Interviewer: The target is an ATPase from Gammaproteobacteria, possibly just one domain: MNNVMLDIETVGSGSNAAIVSIGAVFFDPLNGKLGDTFYAVINLKSAAYYGEIDAGTVMWWMKQSEEARAVFNDDKAVSLKDALTEFTTFMAKVPEFKNRYVWGNGCTFDNVIVGNAFKKARISQPWPYSGDRDVRTIVDLGRNILGTDPKYTMKREGVAHNALDDAIHQAKYVSEIYSQLKQPFVEVKA

The starting design is a 65-residue minibinder: GSEEEESLSSKLSKKELKQMIKQVEEMREGFKEKYGDDPSSPTVKKHFDAFDEVLEELYRQLEEQ

The two are predicted to dock like this:
Amino acid sequence: MNNVMLDIETVGSGSNAAIVSIGAVFFDPLNGKLGDTFYAVINLKSAAYYGEIDAGTVMWWMKQSEEARAVFNDDKAVSLKDALTEFTTFMAKVPEFKNRYVWGNGCTFDNVIVGNAFKKARISQPWPYSGDRDVRTIVDLGRNILGTDPKYTMKREGVAHNALDDAIHQAKYVSEIYSQLKQPFVEVKA
Amino acid sequence: GSEEEESLSSKLSKKELKQMIKQVEEMREGFKEKYGDDPSSPTVKKHFDAFDEVLEELYRQLEEQ
Repeated sequence: MNNVMLDIETVGSGSNAAIVSIGAVFFDPLNGKLGDTFYAVINLKSAAYYGEIDAGTVMWWMKQSEEARAVFNDDKAVSLKDALTEFTTFMAKVPEFKNRYVWGNGCTFDNVIVGNAFKKARISQPWPYSGDRDVRTIVDLGRNILGTDPKYTMKREGVAHNALDDAIHQAKYVSEIYSQLKQPFVEVKA
Repeated sequence: GSEEEESLSSKLSKKELKQMIKQVEEMREGFKEKYGDDPSSPTVKKHFDAFDEVLEELYRQLEEQ
């Protein structure tokens, strides 16, 4: 199992956004199995030390549920460096660096922001750029080729805007699209 | 109605507002520790302006309580 669904929550909106949580789950899109999970909350001082805030993004959080904002009150929050070190250990469950695949929604957001965080922390990124995968491309294939949208129709579990719960939901609906893509094209539904 | 903006539970409580003010001040401290507070730097000014914008809105809502 070498695919990781990554989701982050931020208080910024650009490529150098301050990260407040990292959620990830191993999954196999070919069979829909979920594996080990990762969840880290980053203390706000450390997040803003390594990344940038955006007032619009902070105000957006003010409109979310109390459950979604629980990340800002987590007594187990760690520094960004500790979170990234722990994430590196998590990724090392795939021994061969070149075989590590990290999915973002989109990867130009999650993967770029986490990659920039690794650079600012002076820690080597634990996956290759060739390993970037984009949830949005698979959702597009589902909609346009299969006429299905499990991103929308599949029941979400857990807390919306929780990084781990969102990562799990994304892994499930990407895997559903993969399952339908494995069917022979000659039997495509009208 | 305006379900996306006018929910019955959309307002932050007085406790939540005070907590968010503290959280924004923590972020401000982290930024200042790394980048300083010199307003002649456009990057530094932009970020402190963002912190001030958020704090002003939080205090405005707190006074409405």

Where do they meet?

Designer: Two binder helices cover a largely hydrophobic patch that includes the target's Leu44, Ile53, Ala55, Val58, Met59 and Met62, bordered by polar residues such as Arg69 and Asn73. All structures and binding effects here are computed estimates, not measurements.

Interviewer: Would you expect the binder mutations Glu33→Tyr + Glu57→Tyr to help it engage the target?

Designer: No, they should hinder engagement. Glu33 grazes the target's Tyr49, and Glu57 lies against its Met59. With both tyrosines there is no reliable pose. The rings may be too bulky, but neither can be blamed individually.

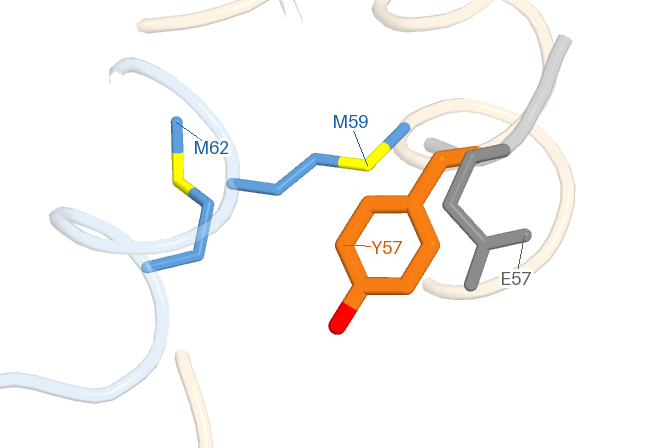
Glu57→Tyr beside the target's Met59 and Met62, with the old side chain gray, the new one orange and target residues blue. The close-ups each come from a single predicted structure, whose polar contacts are dashed; the text goes by what most predictions agree on, which may be fewer bonds.

Interviewer: True or false: relative to the starting design, Gly30→Ser + Ala50→Asp would favor binding.

Designer: False; the pair is predicted to disfavor it. Gly30 brushes the target's Lys45 and Tyr49, and Ala50 its Ala55. The variant's placement is uncertain, perhaps because of crowding at 30 or a charge near nonpolar surface at 50.

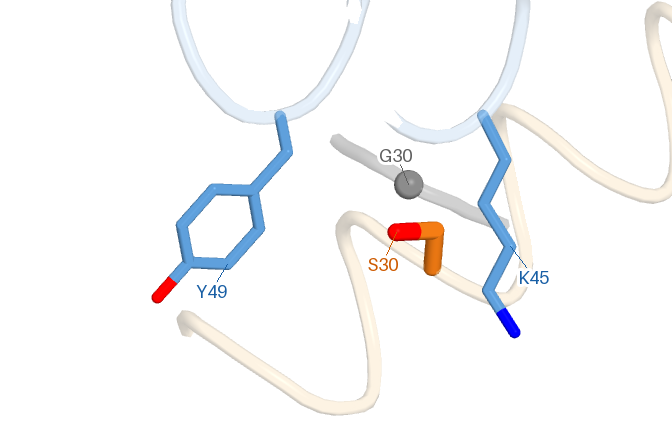
Gly30→Ser with the target's Lys45 and Tyr49.

Interviewer: Assume Leu12→Pro is introduced. Is binding predicted to drop?

Designer: No, it's predicted to stay level. Proline keeps this loop's contact with the target's Met62 but loses Arg69, while the binder's Met27 gains the target's Ile53, possibly compensating. Leucine stays.

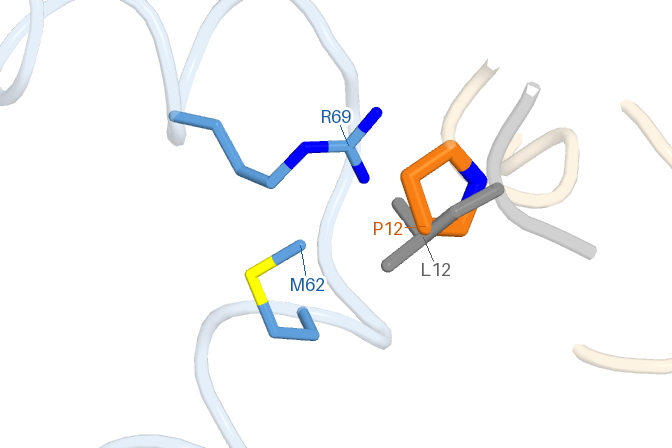
Leu12→Pro with the target's Met62 and Arg69.

Interviewer: Would the Ala50→Ser variant be a stronger or weaker candidate?

Designer: Much stronger, the prediction suggests, and it becomes the best design so far. Serine skims the target's Ile53 as well as Ala55, while the binder's Gln23 loses a hydrogen bond to the backbone of the target's Phe72. These contacts don't explain so large a gain.

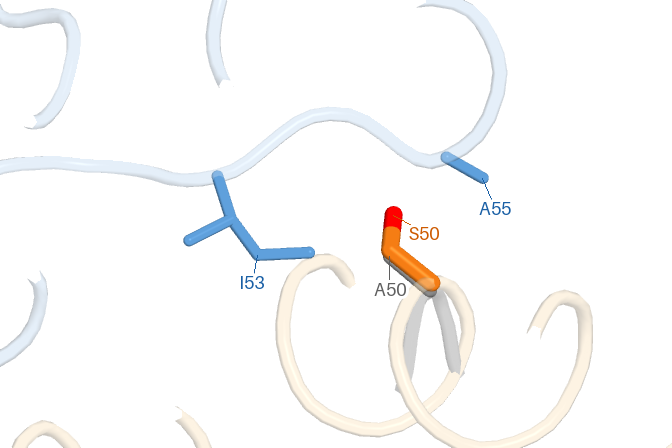
Ala50→Ser with the target's Ile53 and Ala55.

Interviewer: Is Glu53→Asp an upgrade?

Designer: No, a large predicted downgrade. The binder's Glu53 rests against the target's Ala55 and Met59, whereas aspartate holds no steady contact. The charge is unchanged, so glutamate's extra methylene probably supplies the necessary reach and nonpolar surface.

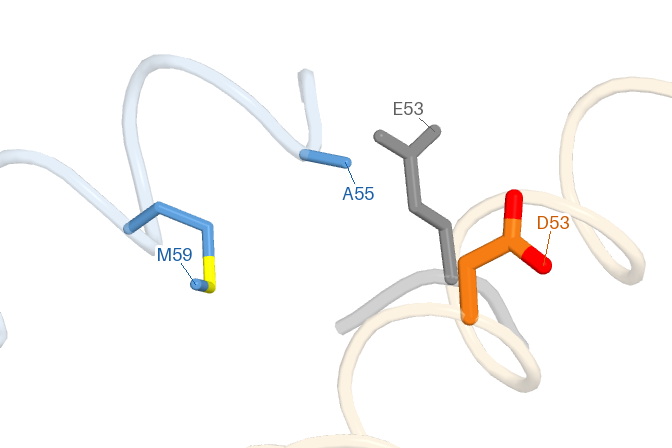
The binder's Glu53→Asp with the target's Ala55 and Met59.

Interviewer: Does Ser7→Asn retain, exceed or fall short of the binding of the best design so far?

Designer: It is expected to retain it. Serine has no lasting contact, and asparagine only brushes the target's Lys63, apparently too lightly to matter. It isn't kept.

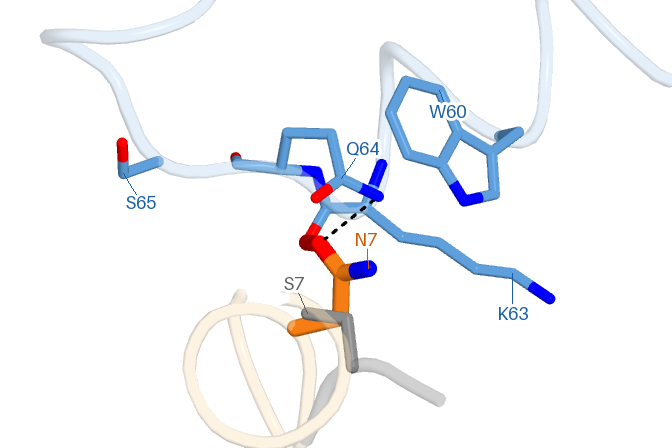
Ser7→Asn with the target's Trp60, Lys63, Gln64 and Ser65.

Interviewer: Would you expect Phe31→Leu to help?

Designer: No, it should hinder engagement severely. Phenylalanine grazes the target's Ala48 and Tyr49; leucine reaches only Ala48, and the pose shifts. The binder's Glu26 gains the target's Leu44 and Lys45, and Met27 trades Ala48 for Val58, but the second helix loses packing against Met59 and Ala55. Position 31 may influence how the helices are seated.

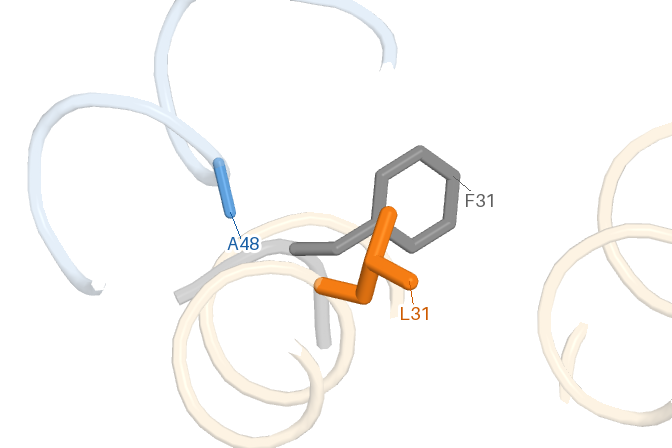
Phe31→Leu with the target's Ala48.

Interviewer: True or false: Ser9→Ala would favor binding.

Designer: False; predicted binding is unaffected. Either residue just skims the target's Lys63, so the hydroxyl seems dispensable. The binder's Glu3 picks up the target's His161 without evident benefit, and serine stays.

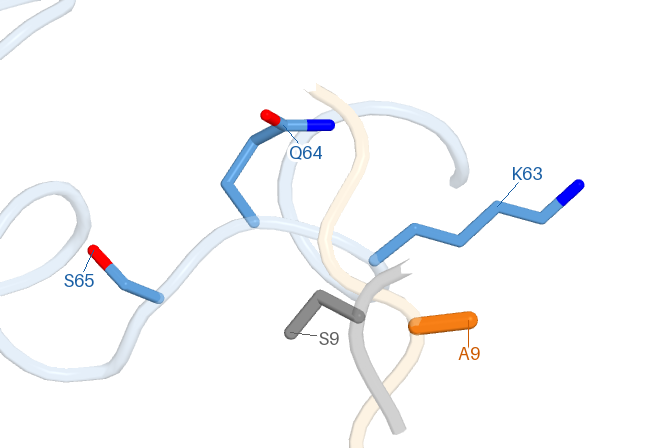
Ser9→Ala with the target's Lys63, Gln64 and Ser65.

Interviewer: With Glu5→Asp + Lys34→Glu + Ser50→Arg, is binding predicted to drop?

Designer: Yes, steeply, and no dependable pose emerges. Glu5 has no steady partner, but Lys34 lies against the target's Tyr49 and Ser50 sits by its Ile53 and Ala55. Reversing the charge at 34 or crowding position 50 could each be responsible.

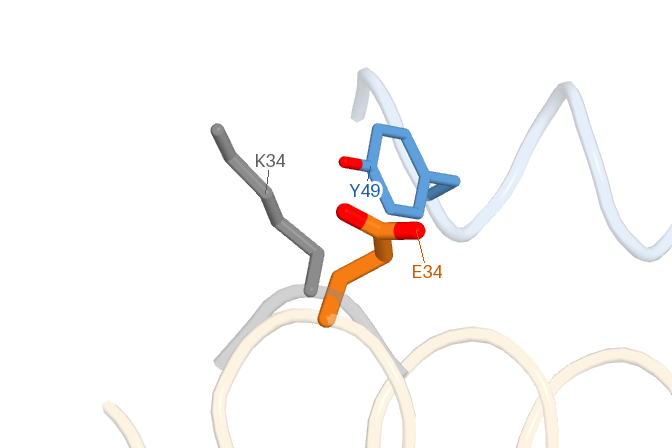
Lys34→Glu beside the target's Tyr49, with the variant laid onto the earlier design's pose.

Interviewer: Would Glu3→Phe + Leu12→Phe make a stronger or weaker candidate?

Designer: Far weaker, by prediction. Glu3 brushes the target's Tyr152 and Leu12 nestles against its Met62; with two phenylalanines, the binder can't be placed confidently. Position 12 tolerates compact proline and might not fit a ring, though position 3 could equally be the cause.

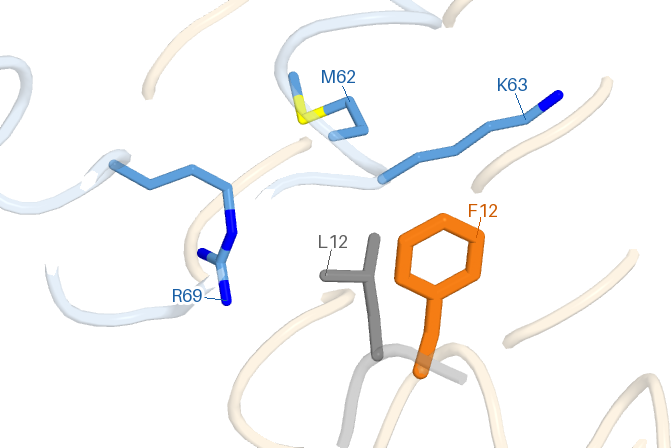
Leu12→Phe with the target's Met62, Lys63 and Arg69.

Interviewer: Is Ser2→Arg + Glu16→Ile an upgrade?

Designer: No, a major predicted downgrade, with no trustworthy pose. Ser2 has no regular contact, while Glu16 forms a salt bridge with the target's Arg69. Isoleucine would remove the repulsion from the target's nearby Glu66, but also that bridge. Losing it is a plausible cause, although Arg2 may contribute.

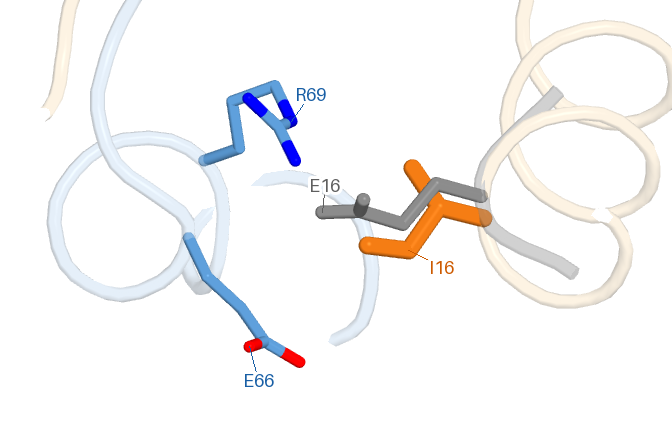
Glu16→Ile with the target's Glu66 and Arg69.

Interviewer: Does Lys34→Arg + Phe48→Tyr + Ser50→Ala retain, exceed or fall short of the best design so far?

Designer: It is predicted to exceed it, and all three mutations carry forward. Arginine, like lysine, lies against the target's Tyr49, and its flat guanidinium may suit the ring. Neither binder residue at 48 touches the target steadily, and alanine keeps the light contacts at 50. No single mutation can take credit, but serine is evidently not essential.

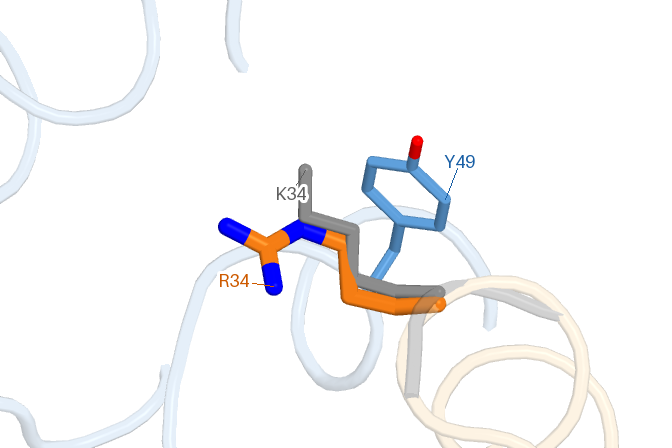
Lys34→Arg with the target's Tyr49.

Interviewer: Would you expect Gln61→Ile to help?

Designer: No, it should hinder engagement. Glutamine's slight contact with the target's Met62 disappears. The binder's Leu8 gains Met62 and its Lys11 hydrogen-bonds to the target's Lys63 backbone, but Leu12 loses Met62 and Glu53 loses Met59. That exchange appears unfavorable.

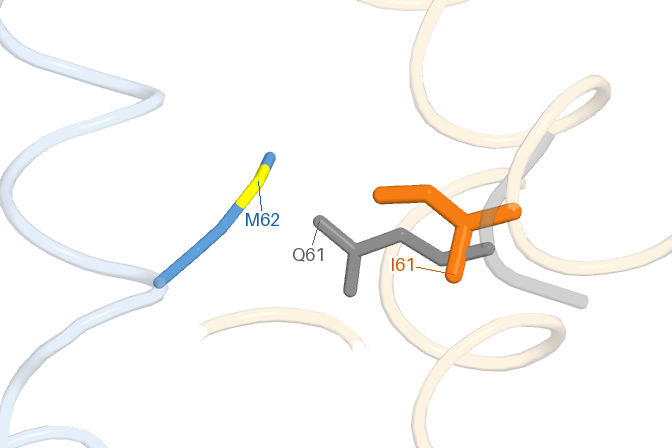
Gln61→Ile with the target's Met62.

Interviewer: True or false: Glu5→Asp alone would favor binding.

Designer: False; modelled binding is unchanged, and glutamate stays. Neither residue holds a steady contact here. This suggests the earlier loss involving Asp5 stems from position 34 or 50, although the background differs.

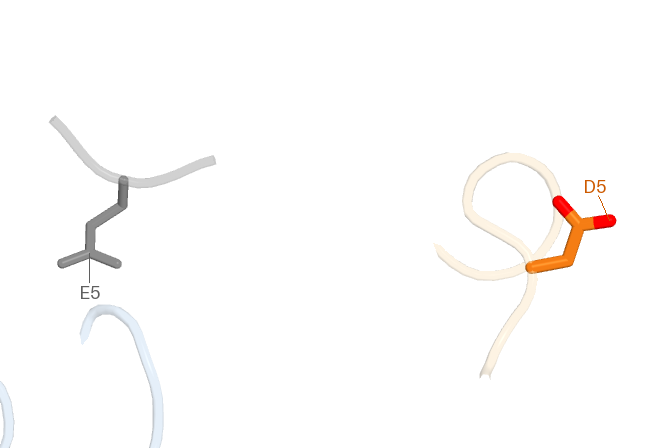
Glu5→Asp, with the old binder laid onto the new pose and no target residue close enough to draw.

Interviewer: Assume Phe31→Val + Val54→Ile. Is binding predicted to drop?

Designer: No, it's predicted to rise, making this the best design so far. Val31 brushes only the target's Ala48, and Ile54 keeps valine's contacts with its Ala55 and Val58. The binder's Met27 now packs against the target's Ile53, His47 hydrogen-bonds to that residue's backbone, and Lys46 forms a salt bridge with the target's Glu52. These gains may outweigh the binder's Met20 losing the target's Arg69.

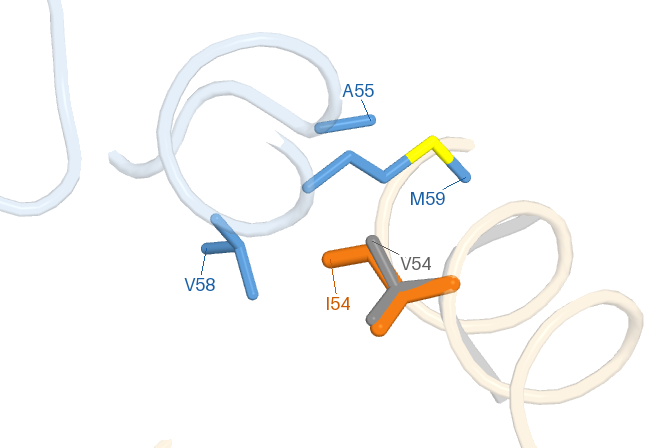
Val54→Ile with the target's Ala55, Val58 and Met59.

Interviewer: Would going back with Ile54→Val be stronger or weaker?

Designer: Neither; the predictions look equivalent, so isoleucine stays. Valine covers the target's Ala55 and Val58 and adds Met59. That points to Val31 as the source of the preceding gain. Since leucine at 31 fares badly in an earlier background, shape or context probably matters more than simply being smaller.

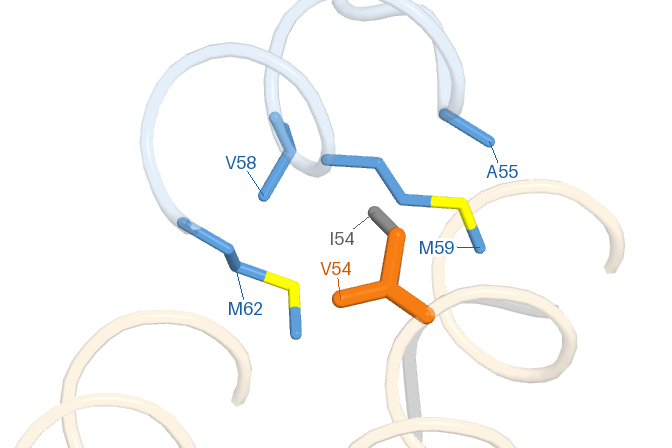
Ile54→Val with the target's Ala55, Val58, Met59 and Met62.

Interviewer: Is Gly1→Ser + Ser7→Trp an upgrade?

Designer: No, a predicted sidegrade, and it isn't kept. The binder's Gly1 grazes the target's Asp7, Asn105 and Phe109, and Ser7 its Lys63 and Gln64. Neither replacement holds a contact, so those touches seem expendable.

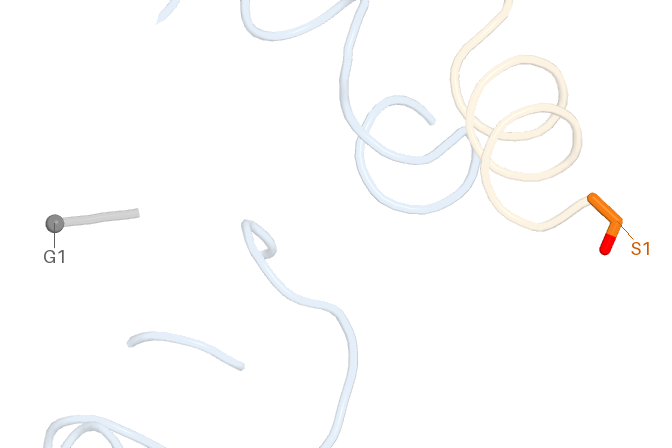
Gly1→Ser, with the old binder laid onto the new pose and no target residue close enough to draw.

Interviewer: Which design comes out best overall?

Designer: The one carrying Phe31→Val + Lys34→Arg + Phe48→Tyr + Val54→Ile: GSEEEESLSSKLSKKELKQMIKQVEEMREGVKERYGDDPSSPTVKKHYDAFDEILEELYRQLEEQ

It is predicted to bind far better than the starting design, with a confidently modelled interface.

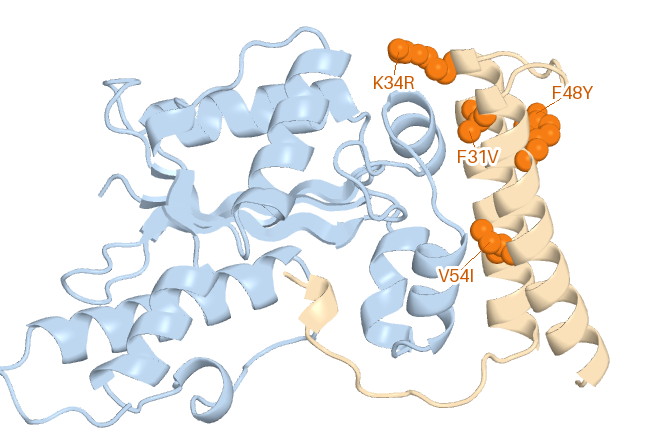
The final complex, with the target pale blue, the binder pale orange and side chains that differ from the start as orange spheres.

Interviewer: So what does this target want from a binder?

Designer: The predictions favor hydrophobic coverage in the middle. The binder's Leu12, Met20 and Leu58 meet the target's Met62; Met27 and Phe51 meet its Ile53; and valine or isoleucine at 54 covers its Ala55 and Val58. Binder position 53 favors glutamate's reach toward the target's Met59, valine suits 31, and small residues suit 50.

Around that core, the modelled interface pairs polar groups: the binder's Glu16 with the target's Arg69, Gln23 with Asn73, Glu33 with Lys45, Lys46 with Glu52, and His47 with the Ile53 backbone. A long, positive side chain at 34 lies against the target's Tyr49. The binder's Glu4 and Glu5 also reach the target's Lys151 and Arg156, though several mutations in that tail make little difference.

The predictions disfavor aspartate at binder position 53, leucine at 31 and isoleucine at 61. Less certainly, since these come only in combinations, they argue against bulk or charge at 50, reversing the charge at 34, removing Glu16, and aromatic rings at 12, 33 or 57.